Interviewer: The starting design is a nanobody against small ribosomal subunit protein bS20 from Verrucomicrobiota. How does it sit?

Target: MANTRSALKNIRKNKTRYAQNRAISSRLKTLEKRFLSSVEDKNKDDAISHAASFISALEKSGKRNMAHINKISRKKSRCSALISGI

Starting nanobody, numbered sequentially: DVQLVESGGGLVQPGGSLRLSCAASGRTSLISIIGWFRQAPGKEREFVVAINRRGGTTDAVSLEGRFTISRDNAKNTVYLQINSLRPEDTAVYYCASKFSVSDDLSDDPDDYSYWGQGTLVTVSS

Computed backbone of the complex, before any changes:
């Protein structure tokens, strides 16, 4: 492997991006579970609050491709439907 | 809290069939997706098949459709039917659960929150 200063810098940059992505993913899973738990418990006020936190974090997770935009839209719609059924 | 317990592993001959079970308990109404993964010695965990709440499924193309998932909602149990067993299918098989507001299937083990202890399948002879 050719080790240049530029190649080493890119390797360190990729590790940092991977760690940030895992932290974002872990937080999203926590927020999504918290929302779902509040729906299961039939606590409408908590469900509304947790949905707002989850959707805000999901939108801030920040990919701009159409598949991600469509995923966000589906999750927003599902959150609204679940809250309405409480 | 969700608990998953796999069962049905054992020793089978090549060409045989085996059915694994994954019994879920706890807050099972929160589970959106159940997936099966496997890990052979010295290898990374590999996606096998998953099923969502609506009965939609996806499987690993490399397994050539030999692995079929089904569920029994009344028993909170998901089954993995393995057909035409080969020695390379020898692995510990894990079931895993994903909580999600949507039914989007996933083959990424990092998306799954709760995992069973695994059941060993050995294909030999």
């Amino acid at each position: 492997m050719a080790n240049t200063r530029s190649a080493l810098k890119n390797i360190r940059k990729n590790k940092t991006r991977y760690a940030q992505n895992r932290a974002i993913s872990s937080r999203l899973k926590t927020l999504e579970k918290r929302f779902l738990s509040s729906v299961e418990d039939k606590n409408k006020d908590d469900a509304i609050s947790h949905a707002a936190s989850f959707i805000s974090a999901l939108e801030k997770s920040g990919k701009r491709n159409m598949a991600h935009i469509n995923k966000i839209s589906r999750k927003k719609s599902r959150c609204s439907a679940l809250i309405s059924g409480i | 809290d969700v608990q998953l317990v796999e069962s049905g592993g054992g020793l089978v001959q090549p060409g045989g069939s085996l059915r694994l079970s994954c019994a879920a308990s706890g807050r099972t109404s929160l589970i959106s997706i159940i997936g099966w993964f496997r890990q052979a010695p010295g290898k990374e965990r590999e996606f096998v098949v998953a099923i969502n709440r609506r009965g939609g499924t996806t499987d690993a193309v490399s397994l050539e459709g030999r692995f079929t998932i089904s569920r029994d909602n009344a028993k909170n149990t998901v089954y993995l039917q393995i057909n035409s067993l080969r020695p390379e299918d020898t692995a510990v098989y894990y079931c895993a659960s994903k909580f999600s507001v949507s039914d989007d299937l996933s083959d990424d083990p990092d998306d799954y929150s709760y995992w069973g202890q695994g059941t060993l399948v050995t294909v030999s002879s």

Designer: It lies against the target's helices. In CDR1, R27 pairs with target D41, S29 hydrogen-bonds to E40, and L30 rests on L36, S37 and E40. In CDR3, V101 nestles among target F35, L36, K75, R78, C79 and L82, while D104 and D110 form salt bridges with R74 and R22. All structures and outcomes here are computed, not measured.

Interviewer: Is complex formation favoured or disfavoured by the nanobody mutations R27K/L30V/S100G/V101M?

Designer: Disfavoured, the predictions say. The changes reach R27's salt bridge, the packing of L30 and V101, and S100's hydrogen bond to target E32. No reliable pose emerges, and no single mutation can be blamed. The start remains the working design.

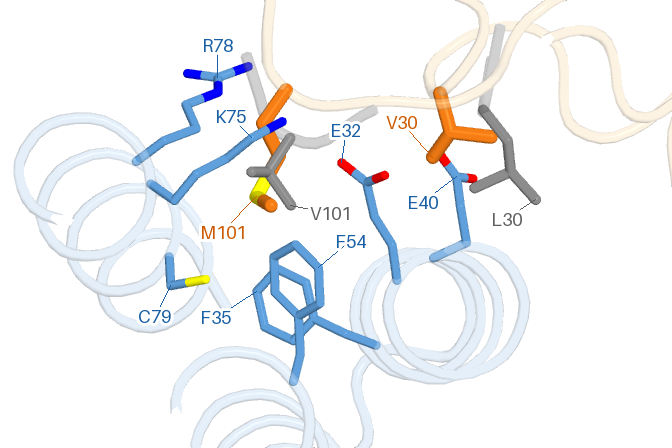
V101M and L30V near target F35, E40 and R78, with old side chains gray, new ones orange and target residues blue. Dashes in these pictures mark polar contacts in a single prediction; the text goes by what most predictions agree on, which may be fewer bonds.

Interviewer: Could V101A alone weaken the interaction?

Designer: Yes, it likely does, so valine stays. The placement becomes uncertain, but alanine presumably leaves space unfilled beside target F35, L36 and L82.

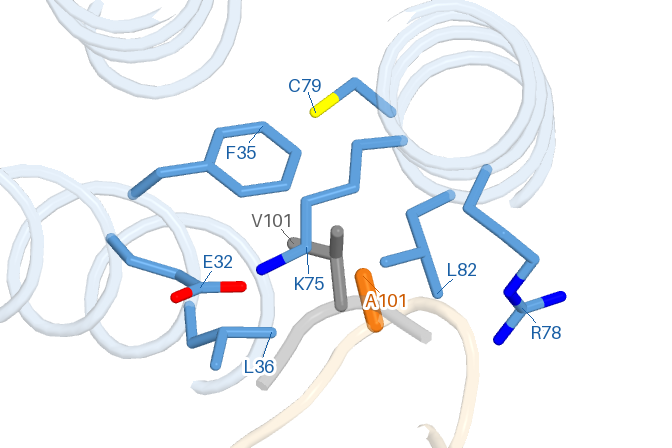
V101A laid onto the earlier pose, with target F35, L36 and L82.

Interviewer: What happens to binding with S113W in CDR3?

Designer: Predicted binding gets weaker, and we keep serine. It only grazes target K29, and tryptophan yields no dependable pose. The large ring may not fit there.

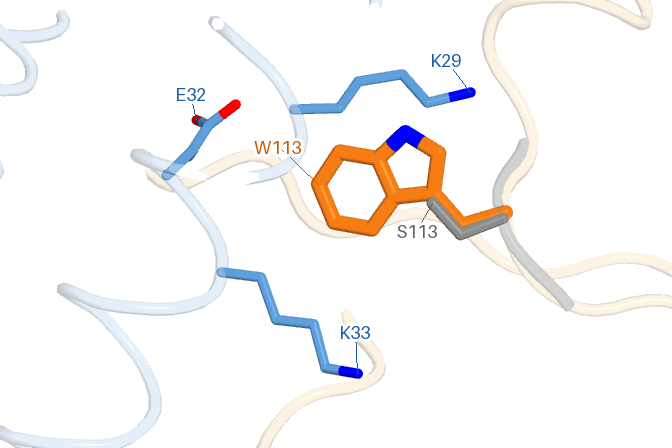
S113W laid onto the earlier pose, with target K29, E32 and K33.

Interviewer: True or false: relative to the working design, D110E would favour binding.

Designer: False; predicted binding is about the same. Glutamate preserves the salt bridge to target R22 and the backbone hydrogen bond to K29, so its extra length seems to add nothing. Aspartate stays.

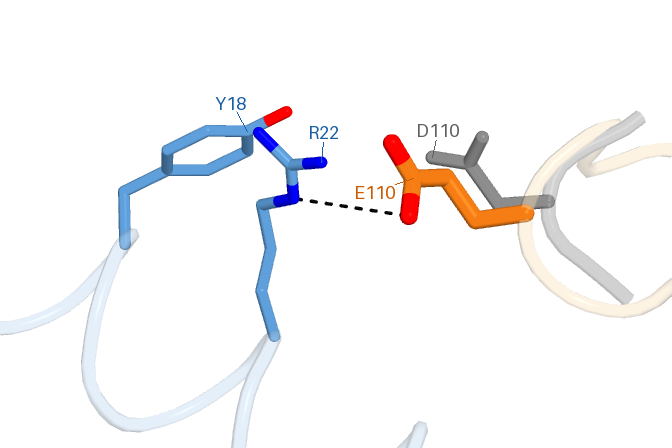
D110E beside target Y18 and R22.

Interviewer: Does S113N favour or disfavour the complex?

Designer: It strongly favours it in the predictions, and this becomes the working design. Asparagine brushes target K29 just as serine does, so the contacts don't explain the gain.

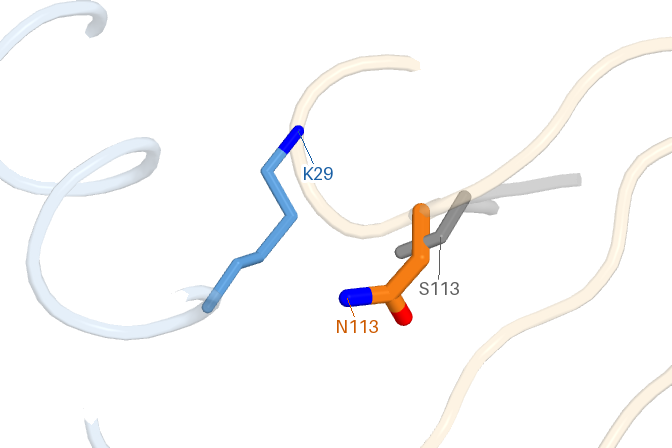
S113N beside target K29.

Interviewer: Could L30D weaken the interaction?

Designer: Yes, it likely weakens it greatly, so it is dropped. Leucine lies against target L36 and E40, whereas aspartate gives no credible pose. A carboxylate probably suits neither the greasy neighbour nor the acidic one.

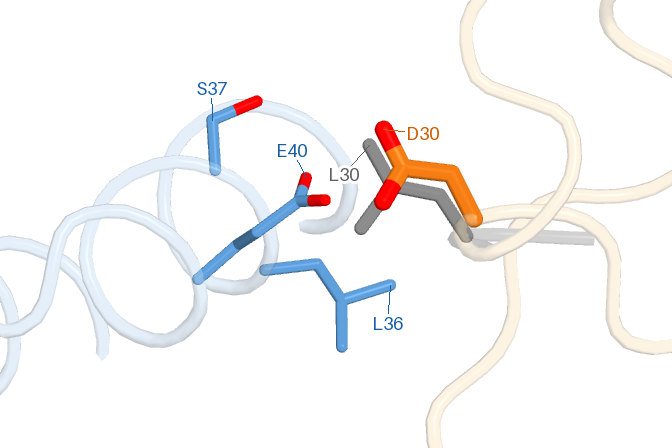
L30D laid onto the earlier pose, with target L36, S37 and E40.

Interviewer: What happens if we go with V101P?

Designer: Predicted binding gets much weaker, with no settled pose, so valine remains. Besides packing, V101 makes backbone hydrogen bonds to target E32 and R78. Proline lacks an amide hydrogen and restricts the loop, which could disrupt that arrangement.

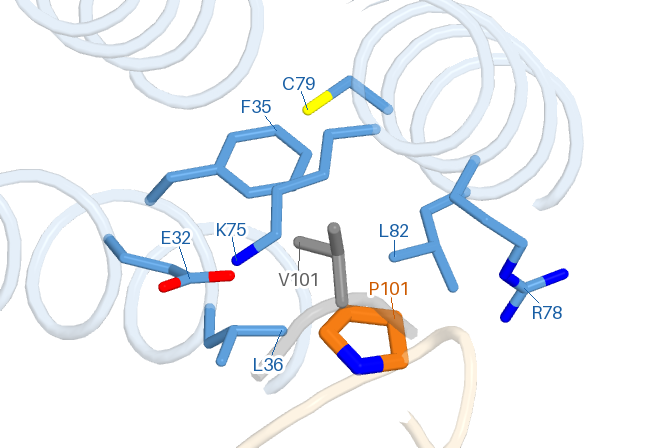
V101P laid onto the earlier pose, with target E32, F35 and R78.

Interviewer: True or false: S29T would favour binding.

Designer: False; it should be essentially unaffected. Both hydroxyls hydrogen-bond to target E40, and the added methyl brings no apparent benefit. We keep serine.

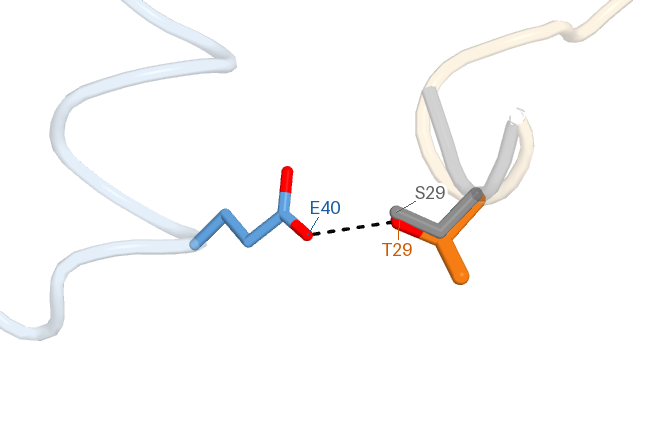
S29T beside target E40.

Interviewer: Is complex formation favoured or disfavoured by L30G/F99L/V101L/N113D?

Designer: Disfavoured, as modelled, and we leave the set behind. Glycine gives up most of L30's packing, and position 99 trades packing on target K33 for a backbone hydrogen bond. L101 reaches target F54 but loses the backbone bond to R78. D113 gains a salt bridge to K33, while D104 loses its own to R74. The individual effects can't be separated.

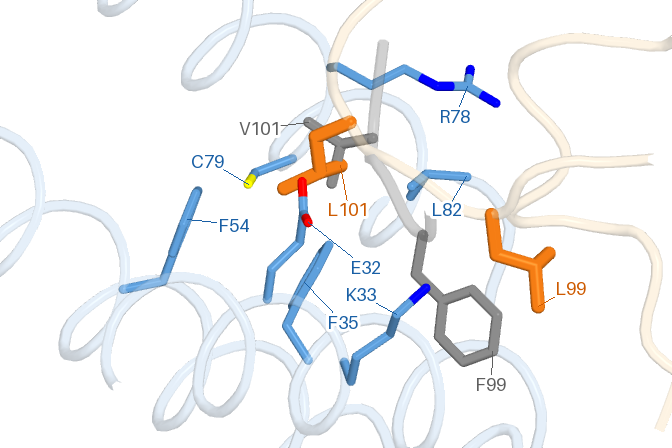
V101L and F99L with target K33, F35, F54 and R78.

Interviewer: Could S102D in CDR3 weaken the interaction?

Designer: Unlikely; it should strengthen it, and it joins the working design. Serine hardly meets target K75, but aspartate forms salt bridges with R74 and K75 and packs against K75 and R78. Matching this basic patch plausibly outweighs the loss of S100's hydrogen bond to target E32.

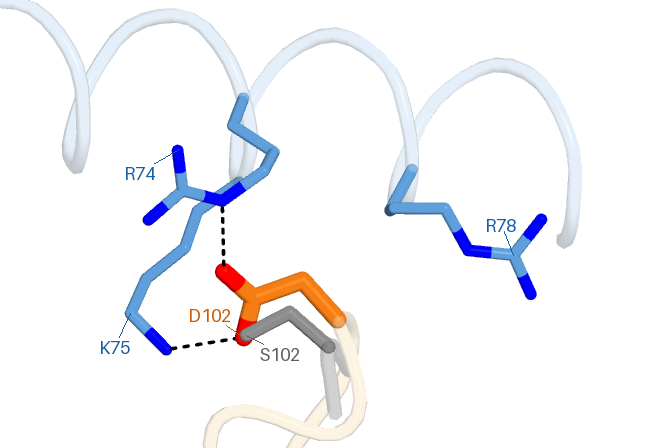
S102D with target R74, K75 and R78.

Interviewer: What happens to binding with S100E?

Designer: It is predicted to get much weaker, so serine stays. Serine now only skims target E32, L36 and K75. Glutamate gains a salt bridge to K75 but sits close to the negative E32, and some CDR1 contacts are lost. Repulsion may cost more than the new pairing returns.

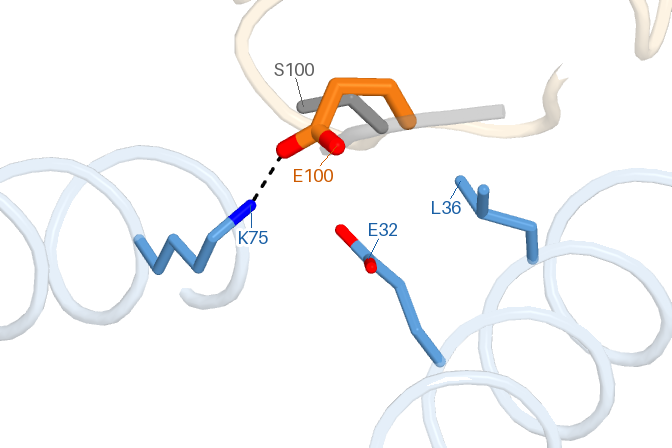
S100E with target E32, L36 and K75.

Interviewer: True or false: L30F/D102E/D104L/Y114F would favour binding.

Designer: False; the set is expected to disfavour it heavily and is discarded. It enlarges L30, lengthens the acid paired with target R74 and K75, removes D104's charge and deletes Y114's hydroxyl, a likely source of its hydrogen bond to target K33. Without a trustworthy pose, the cause stays open.

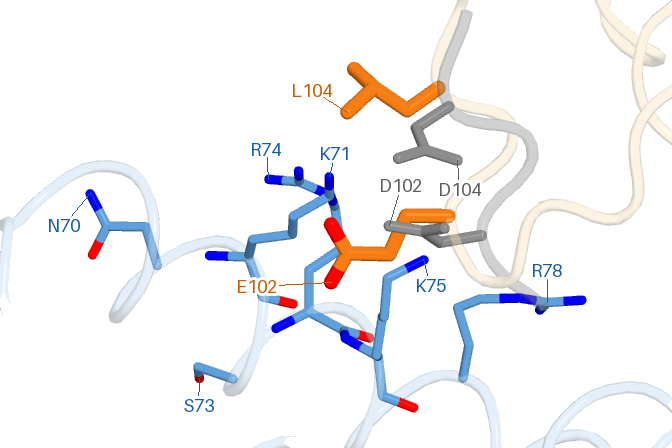
D102E and D104L laid onto the earlier pose, with target K71, R74 and K75.

Interviewer: With D102 in place, is the complex favoured or disfavoured by V101P?

Designer: Strongly disfavoured in the predictions, again with no clear placement. Valine still makes its backbone bonds to target E32 and R78, and the neighbouring salt bridges apparently can't compensate for proline. The working design stands.

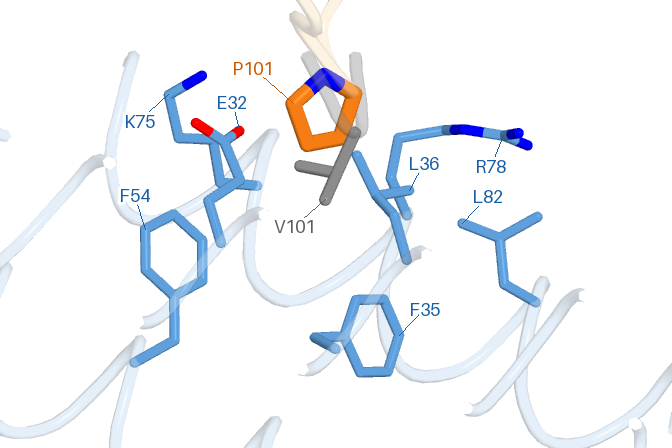
V101P laid onto the earlier pose, with target E32, F54 and R78.

Interviewer: Could I33V/I34V/D108N/D110F weaken the interaction?

Designer: Unlikely; the set should strengthen it, and it is carried forward. Nanobody positions 33 and 34 make no lasting target contact before or after. N108 gains a hydrogen bond to target S25. F110 keeps the backbone bond to K29 and packs on Y18 and R22, surfaces that can suit an aromatic ring. The pose also shifts, so no mutation gets sole credit.

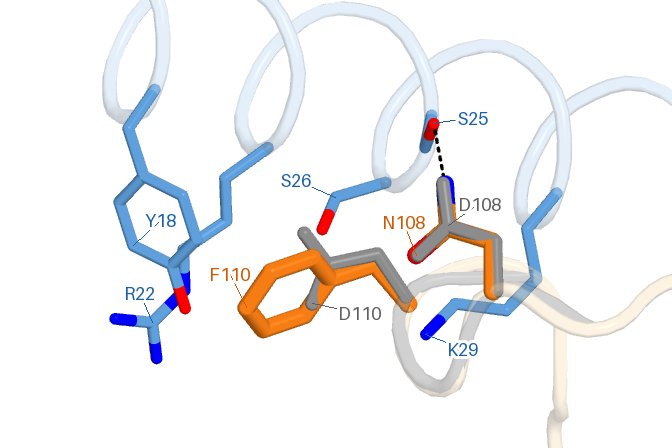
D110F and D108N, with the old binder laid onto the new pose, near target Y18, R22 and S25.

Interviewer: What happens if we go with F99R?

Designer: Predicted binding gets far weaker, so phenylalanine stays. Its ring lies on target K33. Arginine instead contacts L36 and S37 and pairs with E40, as the pose shifts. R27 loses its salt bridges to target E40 and D41, and S29 its hydrogen bond to E40. Arginine may be displacing CDR1 from its partners.

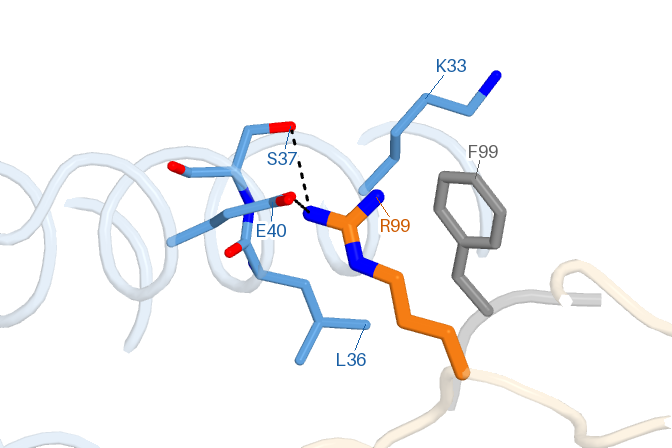
F99R with target K33, L36, S37 and E40.

Interviewer: True or false: F99L/V101T/D102S/N113D would favour binding.

Designer: False; it should disfavour it sharply, and we keep the working design. The step removes the ring on target K33, puts a hydroxyl into V101's largely greasy site, takes away D102's charge and adds one beside target K29. No convincing pose results, and any of these could contribute.

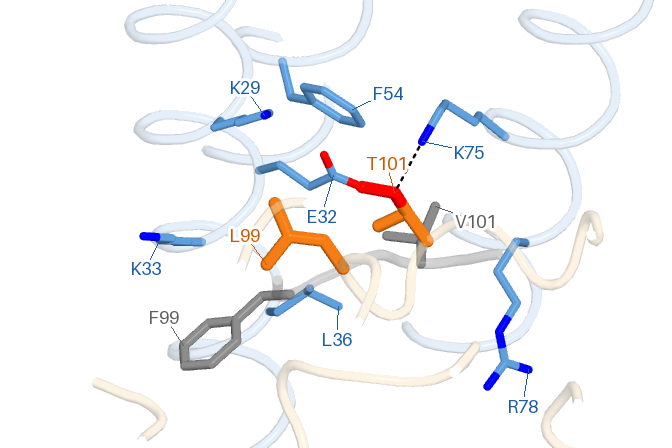
V101T and F99L with target K33, L36 and R78.

Interviewer: Which design is best overall?

Designer: The one carrying I33V/I34V/S102D/D108N/D110F/S113N. It is predicted to bind far better than the start, with a confidently modelled interface.

Its sequence: DVQLVESGGGLVQPGGSLRLSCAASGRTSLISVVGWFRQAPGKEREFVVAINRRGGTTDAVSLEGRFTISRDNAKNTVYLQINSLRPEDTAVYYCASKFSVDDDLSDNPFDYNYWGQGTLVTVSS

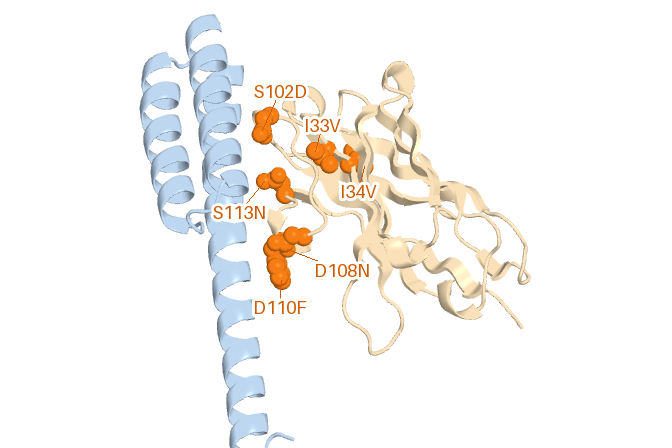
The whole final complex, with the target pale blue, the binder pale orange and side chains that differ from the start as orange spheres.

Interviewer: So what does this target want from a binder?

Designer: The predictions favour a compact hydrophobic valine at 101 against target F35 and L36, with its backbone free to bond to E32 and R78. Around it, they favour aspartate at 102 facing R74 and K75, phenylalanine at 99 on K33, and asparagine at 113, for reasons that remain unclear.

In CDR1, the favoured design keeps leucine at 30 on target L36, a small hydroxyl side chain at 29 for E40, and arginine at 27 for E40 and D41. N108 and F110 reach target S25, Y18 and R22, though they are supported only as part of a set.

The predictions argue against alanine or proline at 101, tryptophan at 113, aspartate at 30, glutamate at 100 and arginine at 99. A new salt bridge seems to help only where it avoids costly repulsion and leaves the main contacts in place.